# Nanobody design against a Methanobrevibacter adhesin

The starting design is a nanobody (VHH) whose CDR3 lies along a strand of its target, an adhesin from Methanobrevibacter sp. All structures and binding changes here are computed, not measured.

Target sequence: MLYIDNDNNITLTRSDNATLELTVKDDGMTYDFSNDLVQFTVKRNTVTETVIFQKTFTAGVILIEPSDTSTLNYTDLVYDVQLIKQGGGVYTVIPPRKFTIAEEVNFNVTG

Starting design: QVQLVESGGGLVQAGGSLRLSCAASGSTSRAIEMGWYRQAPGKQREVVATSGDSGYTKYADSVKGRFTISRDNDKNTVDLQMNNLKPEDTADYYCRAIFYPTPNTVHQYWGQGTQVTVSS

Predicted complex (target, then binder):
Amino acid sequence: MLYIDNDNNITLTRSDNATLELTVKDDGMTYDFSNDLVQFTVKRNTVTETVIFQKTFTAGVILIEPSDTSTLNYTDLVYDVQLIKQGGGVYTVIPPRKFTIAEEVNFNVTG
Amino acid sequence: QVQLVESGGGLVQAGGSLRLSCAASGSTSRAIEMGWYRQAPGKQREVVATSGDSGYTKYADSVKGRFTISRDNDKNTVDLQMNNLKPEDTADYYCRAIFYPTPNTVHQYWGQGTQVTVSS
């Protein structure tokens, strides 16, 4: 299952489907980022250049698929969310937080 | 309801120093990240330095070693010590704060800006 704490640390069961929603308010107003590139990036740690997987928010939503996590060797990962404006400006939306893969109790994976 | 107020800008000669200060008011929680951005005339706003509630800091390459960001989580304040200022540091400087009122919801706020002018 997907669990997100108050500090935006994520725990996701290995090989689960998950939908992750993001809402941004800018000075109290709902921010429309439909014209911006908003990226969810998962890495082993904050130092490596290697991206484990990356998703782009569409209508405030990303889908994490079973294949994103099924074969990973590490369970203690990090993620961030960045917004890239059409003119190239880069803004942090979520600074680096934990992304933890929990093990399945039931290994009945058919994919 | 959250308001950010910057101070400390002004005119300084190249090689000089300034300290910018920003305070966030109207929040019942601490900011997750506070930081400084700048915008020179005719240019896009760019990140200068950010500081997270866990102590993480980030600097633009152009200011590393010259600028130091610091924050007081209890007061929701963030300062930027700017040393060895160069004419290319001339810009409007804006404070930004982000809060997480609930999981997956990000609130960001901007200050009105403070002008820094570095004369050669």

Numbering runs sequentially along each chain, without an antibody scheme. Binder N104, V106 and Q108 pair backbone to backbone with target T23, K25 and D27. Binder I32, E33, Y37, R96 and W110 cover the target stretch from Y91 to P95, and binder D53 forms a salt bridge with target R97. Swapped residues always belong to the binder.

## CDR3 and the target loops at D7 and D27

The first design is Y100K+Y109L. Y100 rests against target D7, N8 and I94, and Y109 against target D27. The pair is likely a setback. No reliable bound arrangement emerges, so contacts cannot explain the loss.

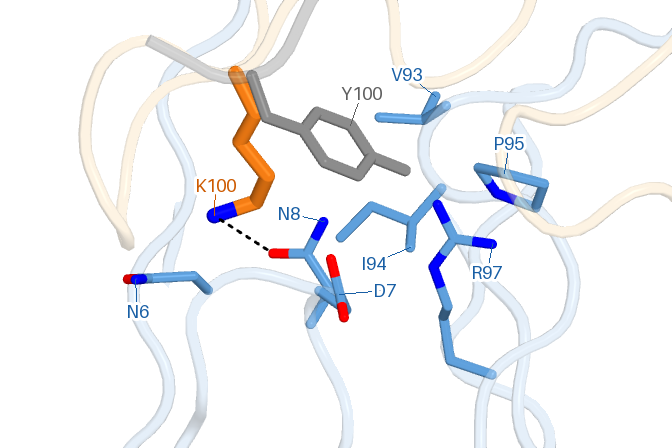
Y100K near target D7, N8 and I94, with the old side chain gray, the new one orange and target residues blue. Each close-up shows one of several predicted models, with close polar atoms joined by dashes; the text follows the consensus of the predictions, so the two can differ.

N104M+Y109V changes Y109, beside target D27, and N104, which touches target E21 and hydrogen-bonds through its backbone to target N8 and T23. In silico, these swaps should not alter affinity. M104 keeps those bonds and reaches target I4, L22 and I94, while V109 only grazes target D27. A hydrophobic gain may offset lost packing.

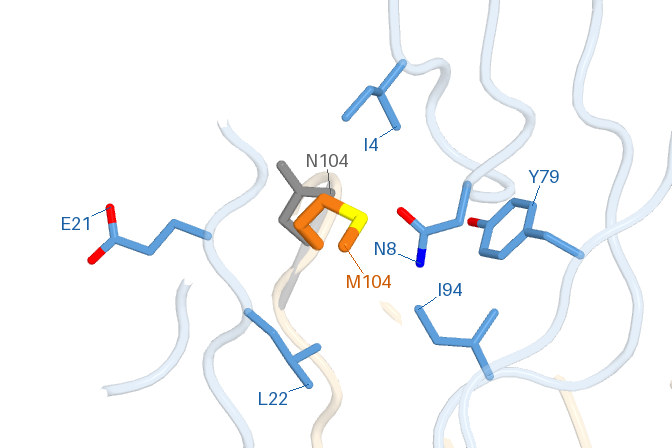
N104M beside target I4, E21, L22 and I94.

D53Y+Y100E replaces the salt-bridge partner of target R97 and the ring lying on target D7, N8 and I94. Carrying both, the binder is predicted to bind worse than the running best, still the starting design. Its placement is uncertain. Losing the salt bridge could matter, but that swap is not tested alone.

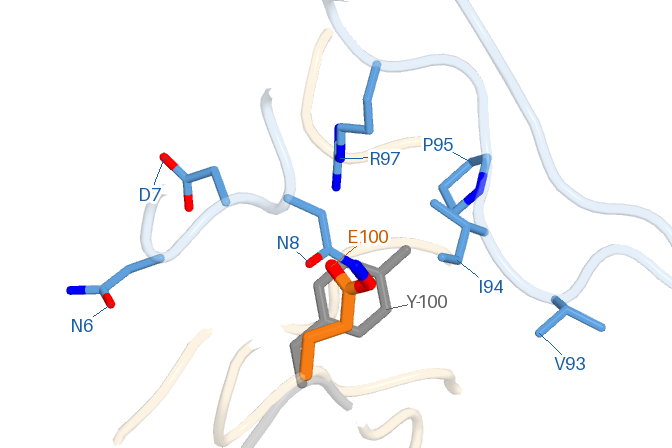
Y100E near target D7, N8 and I94.

H107D changes a residue that leans on target K25. Introducing it is expected to raise binding, and this design becomes the running best. D107 stays against target K25 and adds a hydrogen bond to the backbone of target G28. A carboxylate plausibly suits this spot between a lysine and a loop's backbone amides.

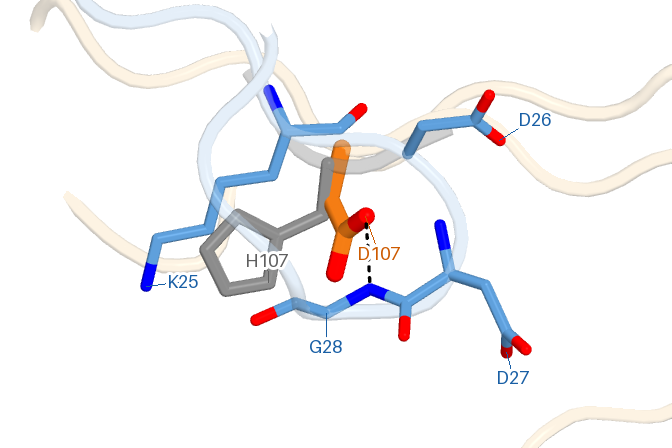
H107D beside target K25, D27 and G28.

## Contacts around target T92 and P95

I32Y+T105Q alters I32, which sits on target P95, and T105, which lies against target T23 and K25. This combination is likely a large setback. Y32 hydrogen-bonds to target D7 and touches target R97, but Q105 hardly reaches its neighbors, and binder D107 loses its bond to target G28. The larger side chains may unsettle the fit despite making new contacts.

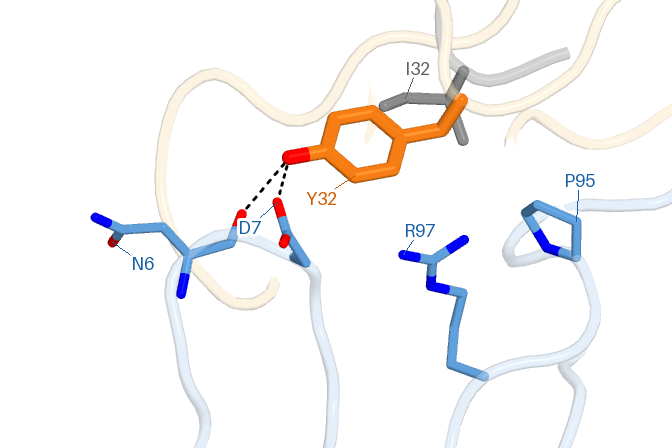
I32Y near target D7, P95 and R97.

E33T+D107H shortens the side chain on target T92 and restores histidine where aspartate meets target K25 and G28. In silico, the pair should sharply lower affinity. The complex cannot be modelled with confidence. Undoing H107D probably contributes, while the share of E33T is unknown.

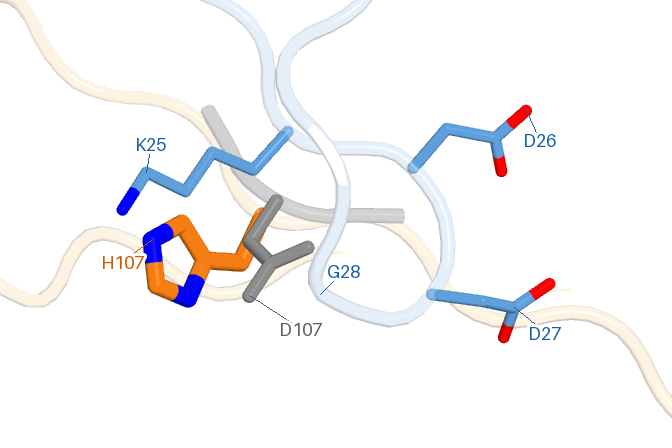
D107H beside target K25, D27 and G28.

I98F+P103Q changes two lightly engaged residues: I98 skims target T92, V93 and P95, and P103 skims target I4, D5, N6 and N8. With these swaps, the binder is computed to bind worse than the running best. F98 settles on target T92 and P95, and Q103 touches target D5 and bonds to the backbone of target I4. Binder V106 loses target I94, but the contacts do not clearly explain the decline.

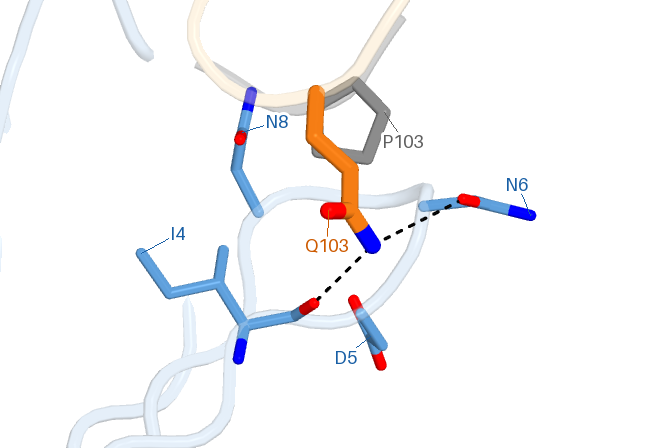
P103Q beside target I4, D5 and N6.

## The front of CDR3

Y100D removes the ring that now rests on target D7 and N8. Introducing it is predicted to leave binding about intact, and the running best keeps Y100. D100 hydrogen-bonds to target N8, perhaps compensating for lost packing. An acid is evidently tolerated here, which casts suspicion on D53Y in the earlier D53Y+Y100E design.

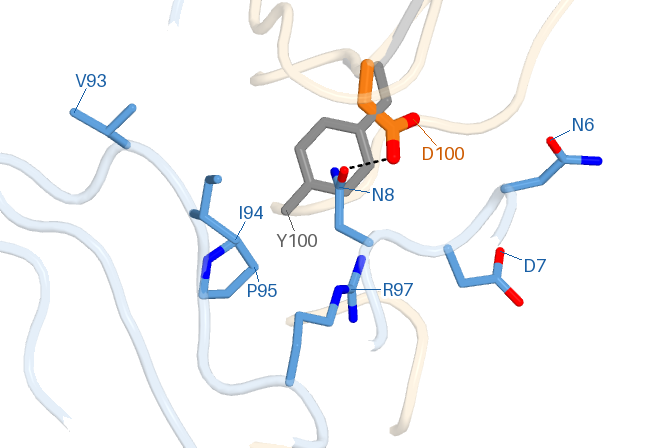
Y100D near target D7, N8 and R97.

R96Y+P103Y replaces R96, which hydrogen-bonds to the backbone of target T92, and P103, in light contact with target I4, D5, N6 and N8. The double swap is likely a major setback. It yields no trustworthy complex, and the loss cannot be assigned to either tyrosine.

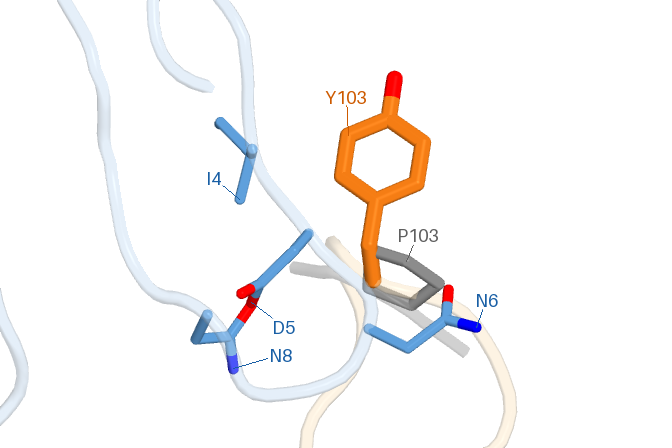
P103Y near target I4, D5 and N8.

R96L changes only the arginine bonded to target T92. In silico, it should lower affinity. L96 makes no lasting target contact, and binder I32, E33 and Q108 lose their packing against target P95, T92 and D26, respectively. Arginine's reach and hydrogen bond probably help seat the surrounding interface.

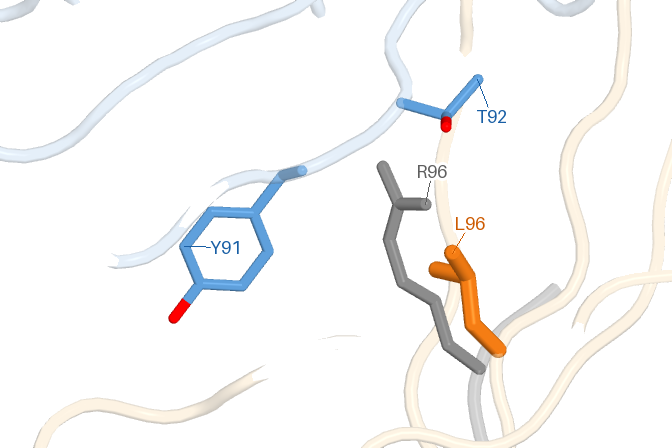
R96L beside target Y91 and T92.

## The paired strand and its flanks

V106G removes a side chain touching target V93 and I94, at a position whose backbone pairs with target T23 and K25. Carrying it, the binder is expected to bind like the running best, which keeps valine. G106 retains the pairing, and binder Y100 picks up target I94. The backbone may matter more here than the side chain.

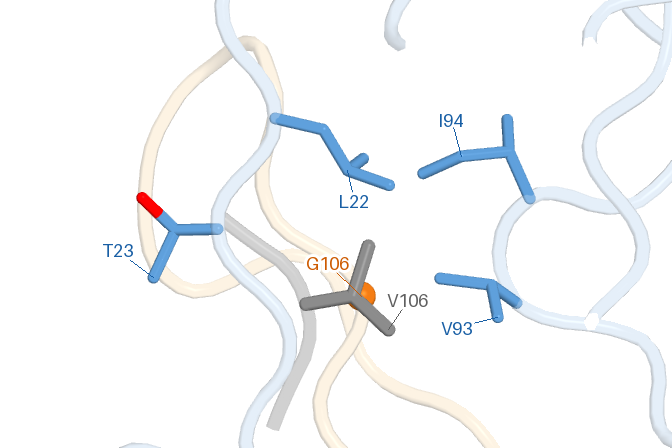
V106G beside target T23, V93 and I94.

Y56E+V106N puts polar residues in place of Y56, on target P95 and P96, and V106, on target V93 and I94. Introducing both is predicted to lower binding greatly. No dependable placement results. Burying polar groups against these nonpolar residues could be costly, though either swap might be responsible.

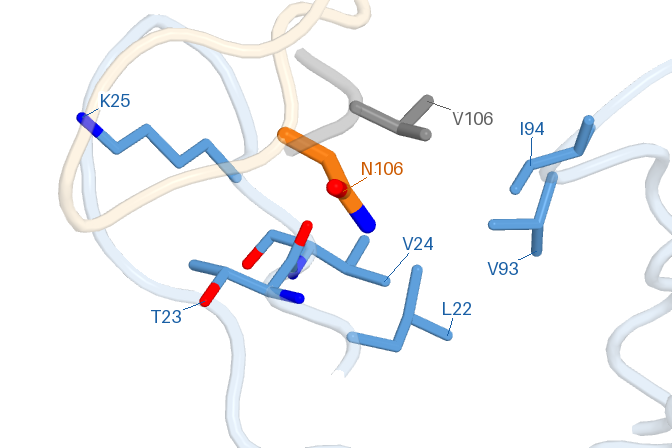
V106N, laid onto the earlier design's pose, near target V24, V93 and I94.

Y100F+Y109F removes the hydroxyls from the ring on target D7 and N8 and the ring on target D27. The pair is likely an improvement, and it joins H107D in the running best. F100 keeps its partners and adds target I94 and R97, while F109 stays on target D27. Less polar rings may settle more easily, but neither swap can take the credit alone.

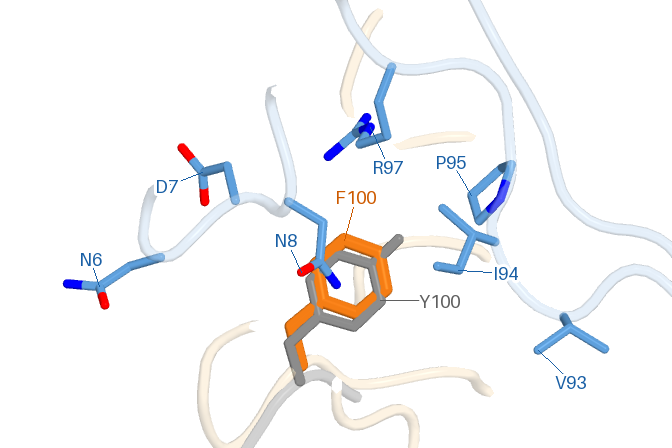
Y100F among target D7, N8, I94 and R97.

D107T replaces the aspartate that touches target K25 and now bonds to the backbone of target D27 and G28. In silico, this swap should lower affinity. T107 loses those bonds and only brushes the lysine. Like histidine, threonine seems a poor substitute for a carboxylate at this loop.

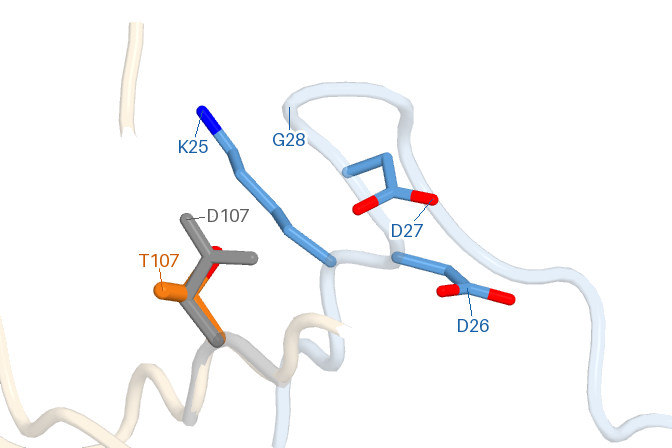
D107T beside target K25, D27 and G28.

E33L+N104L changes E33, now against target T92 and P95, and N104, which touches target E21 and bonds through its backbone to target N8 and T23. With both leucines, the binder is predicted to bind better than the running best, and takes its place. L33 keeps the same partners, while L104 keeps its own and adds target I4 and L20. Covering nonpolar surface with nonpolar side chains probably helps, though the two contributions are not separated.

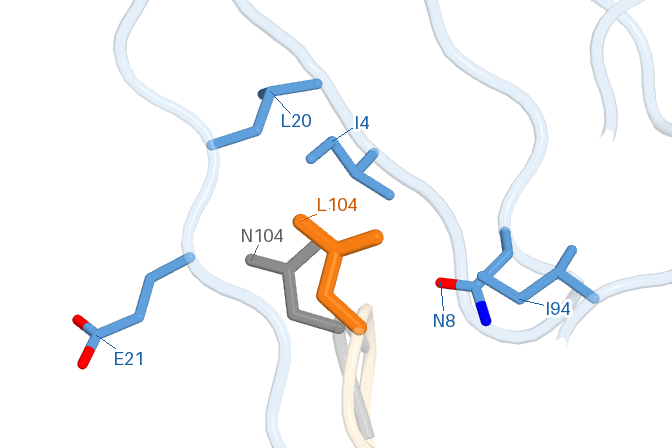
N104L among target I4, L20 and E21.

R96Y+V106T alters R96, which touches target Y91 and bonds to target T92, and V106, which rests on target V93 and I94. Introducing the pair is expected to lower binding. Y96 keeps a bond to the backbone of target T92 but loses target Y91. T106 retains the strand pairing, touches target V24 and bonds to the backbone of target V93. Binder R30 also comes close to target R97, so charge repulsion or lost packing may outweigh the added bond.

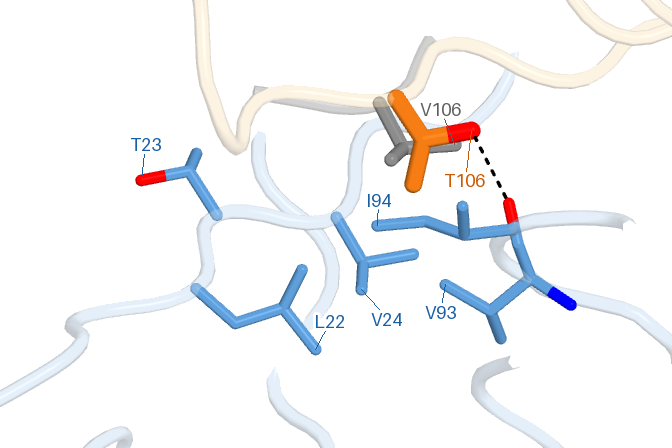
V106T beside target V24, V93 and I94.

## The whole interface

The best design overall carries E33L+Y100F+N104L+H107D+Y109F. It is predicted to bind far better than the starting design, and its interface is modelled with confidence.

Final design: QVQLVESGGGLVQAGGSLRLSCAASGSTSRAILMGWYRQAPGKQREVVATSGDSGYTKYADSVKGRFTISRDNDKNTVDLQMNNLKPEDTADYYCRAIFFPTPLTVDQFWGQGTQVTVSS

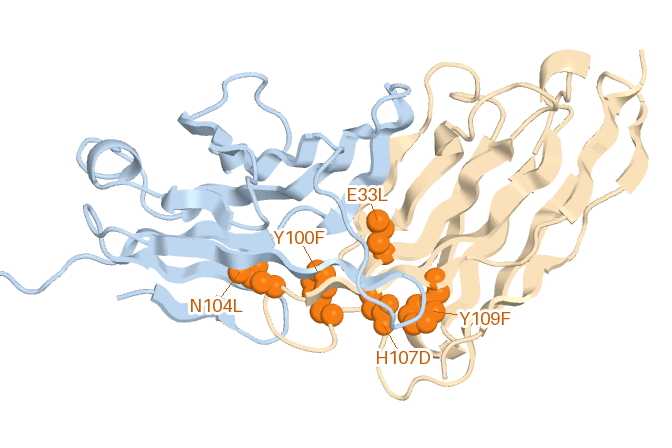
The final complex, with the target pale blue, the binder pale orange and side chains that differ from the start as orange spheres.

The predictions favor a CDR3 whose backbone at 104, 106 and 108 pairs with target T23, K25 and D27. Single swaps give the clearest support to two binder side chains: aspartate at 107, facing target K25 and the backbone of target D27 and G28, and arginine at 96, reaching target T92. Leucines at binder 33 and 104 and phenylalanines at 100 and 109 are favored as pairs, supplying nonpolar packing around the strand. Binder position 100 also tolerates aspartate, and 106 tolerates glycine.

The predictions argue against replacing binder D107 or R96. On weaker evidence from combined swaps, they also discourage polar side chains at binder 106, bulkier ones at 32, 98, 103 and 105, and giving up D53 or Y56. Added contacts alone do not reliably improve predicted binding to this target.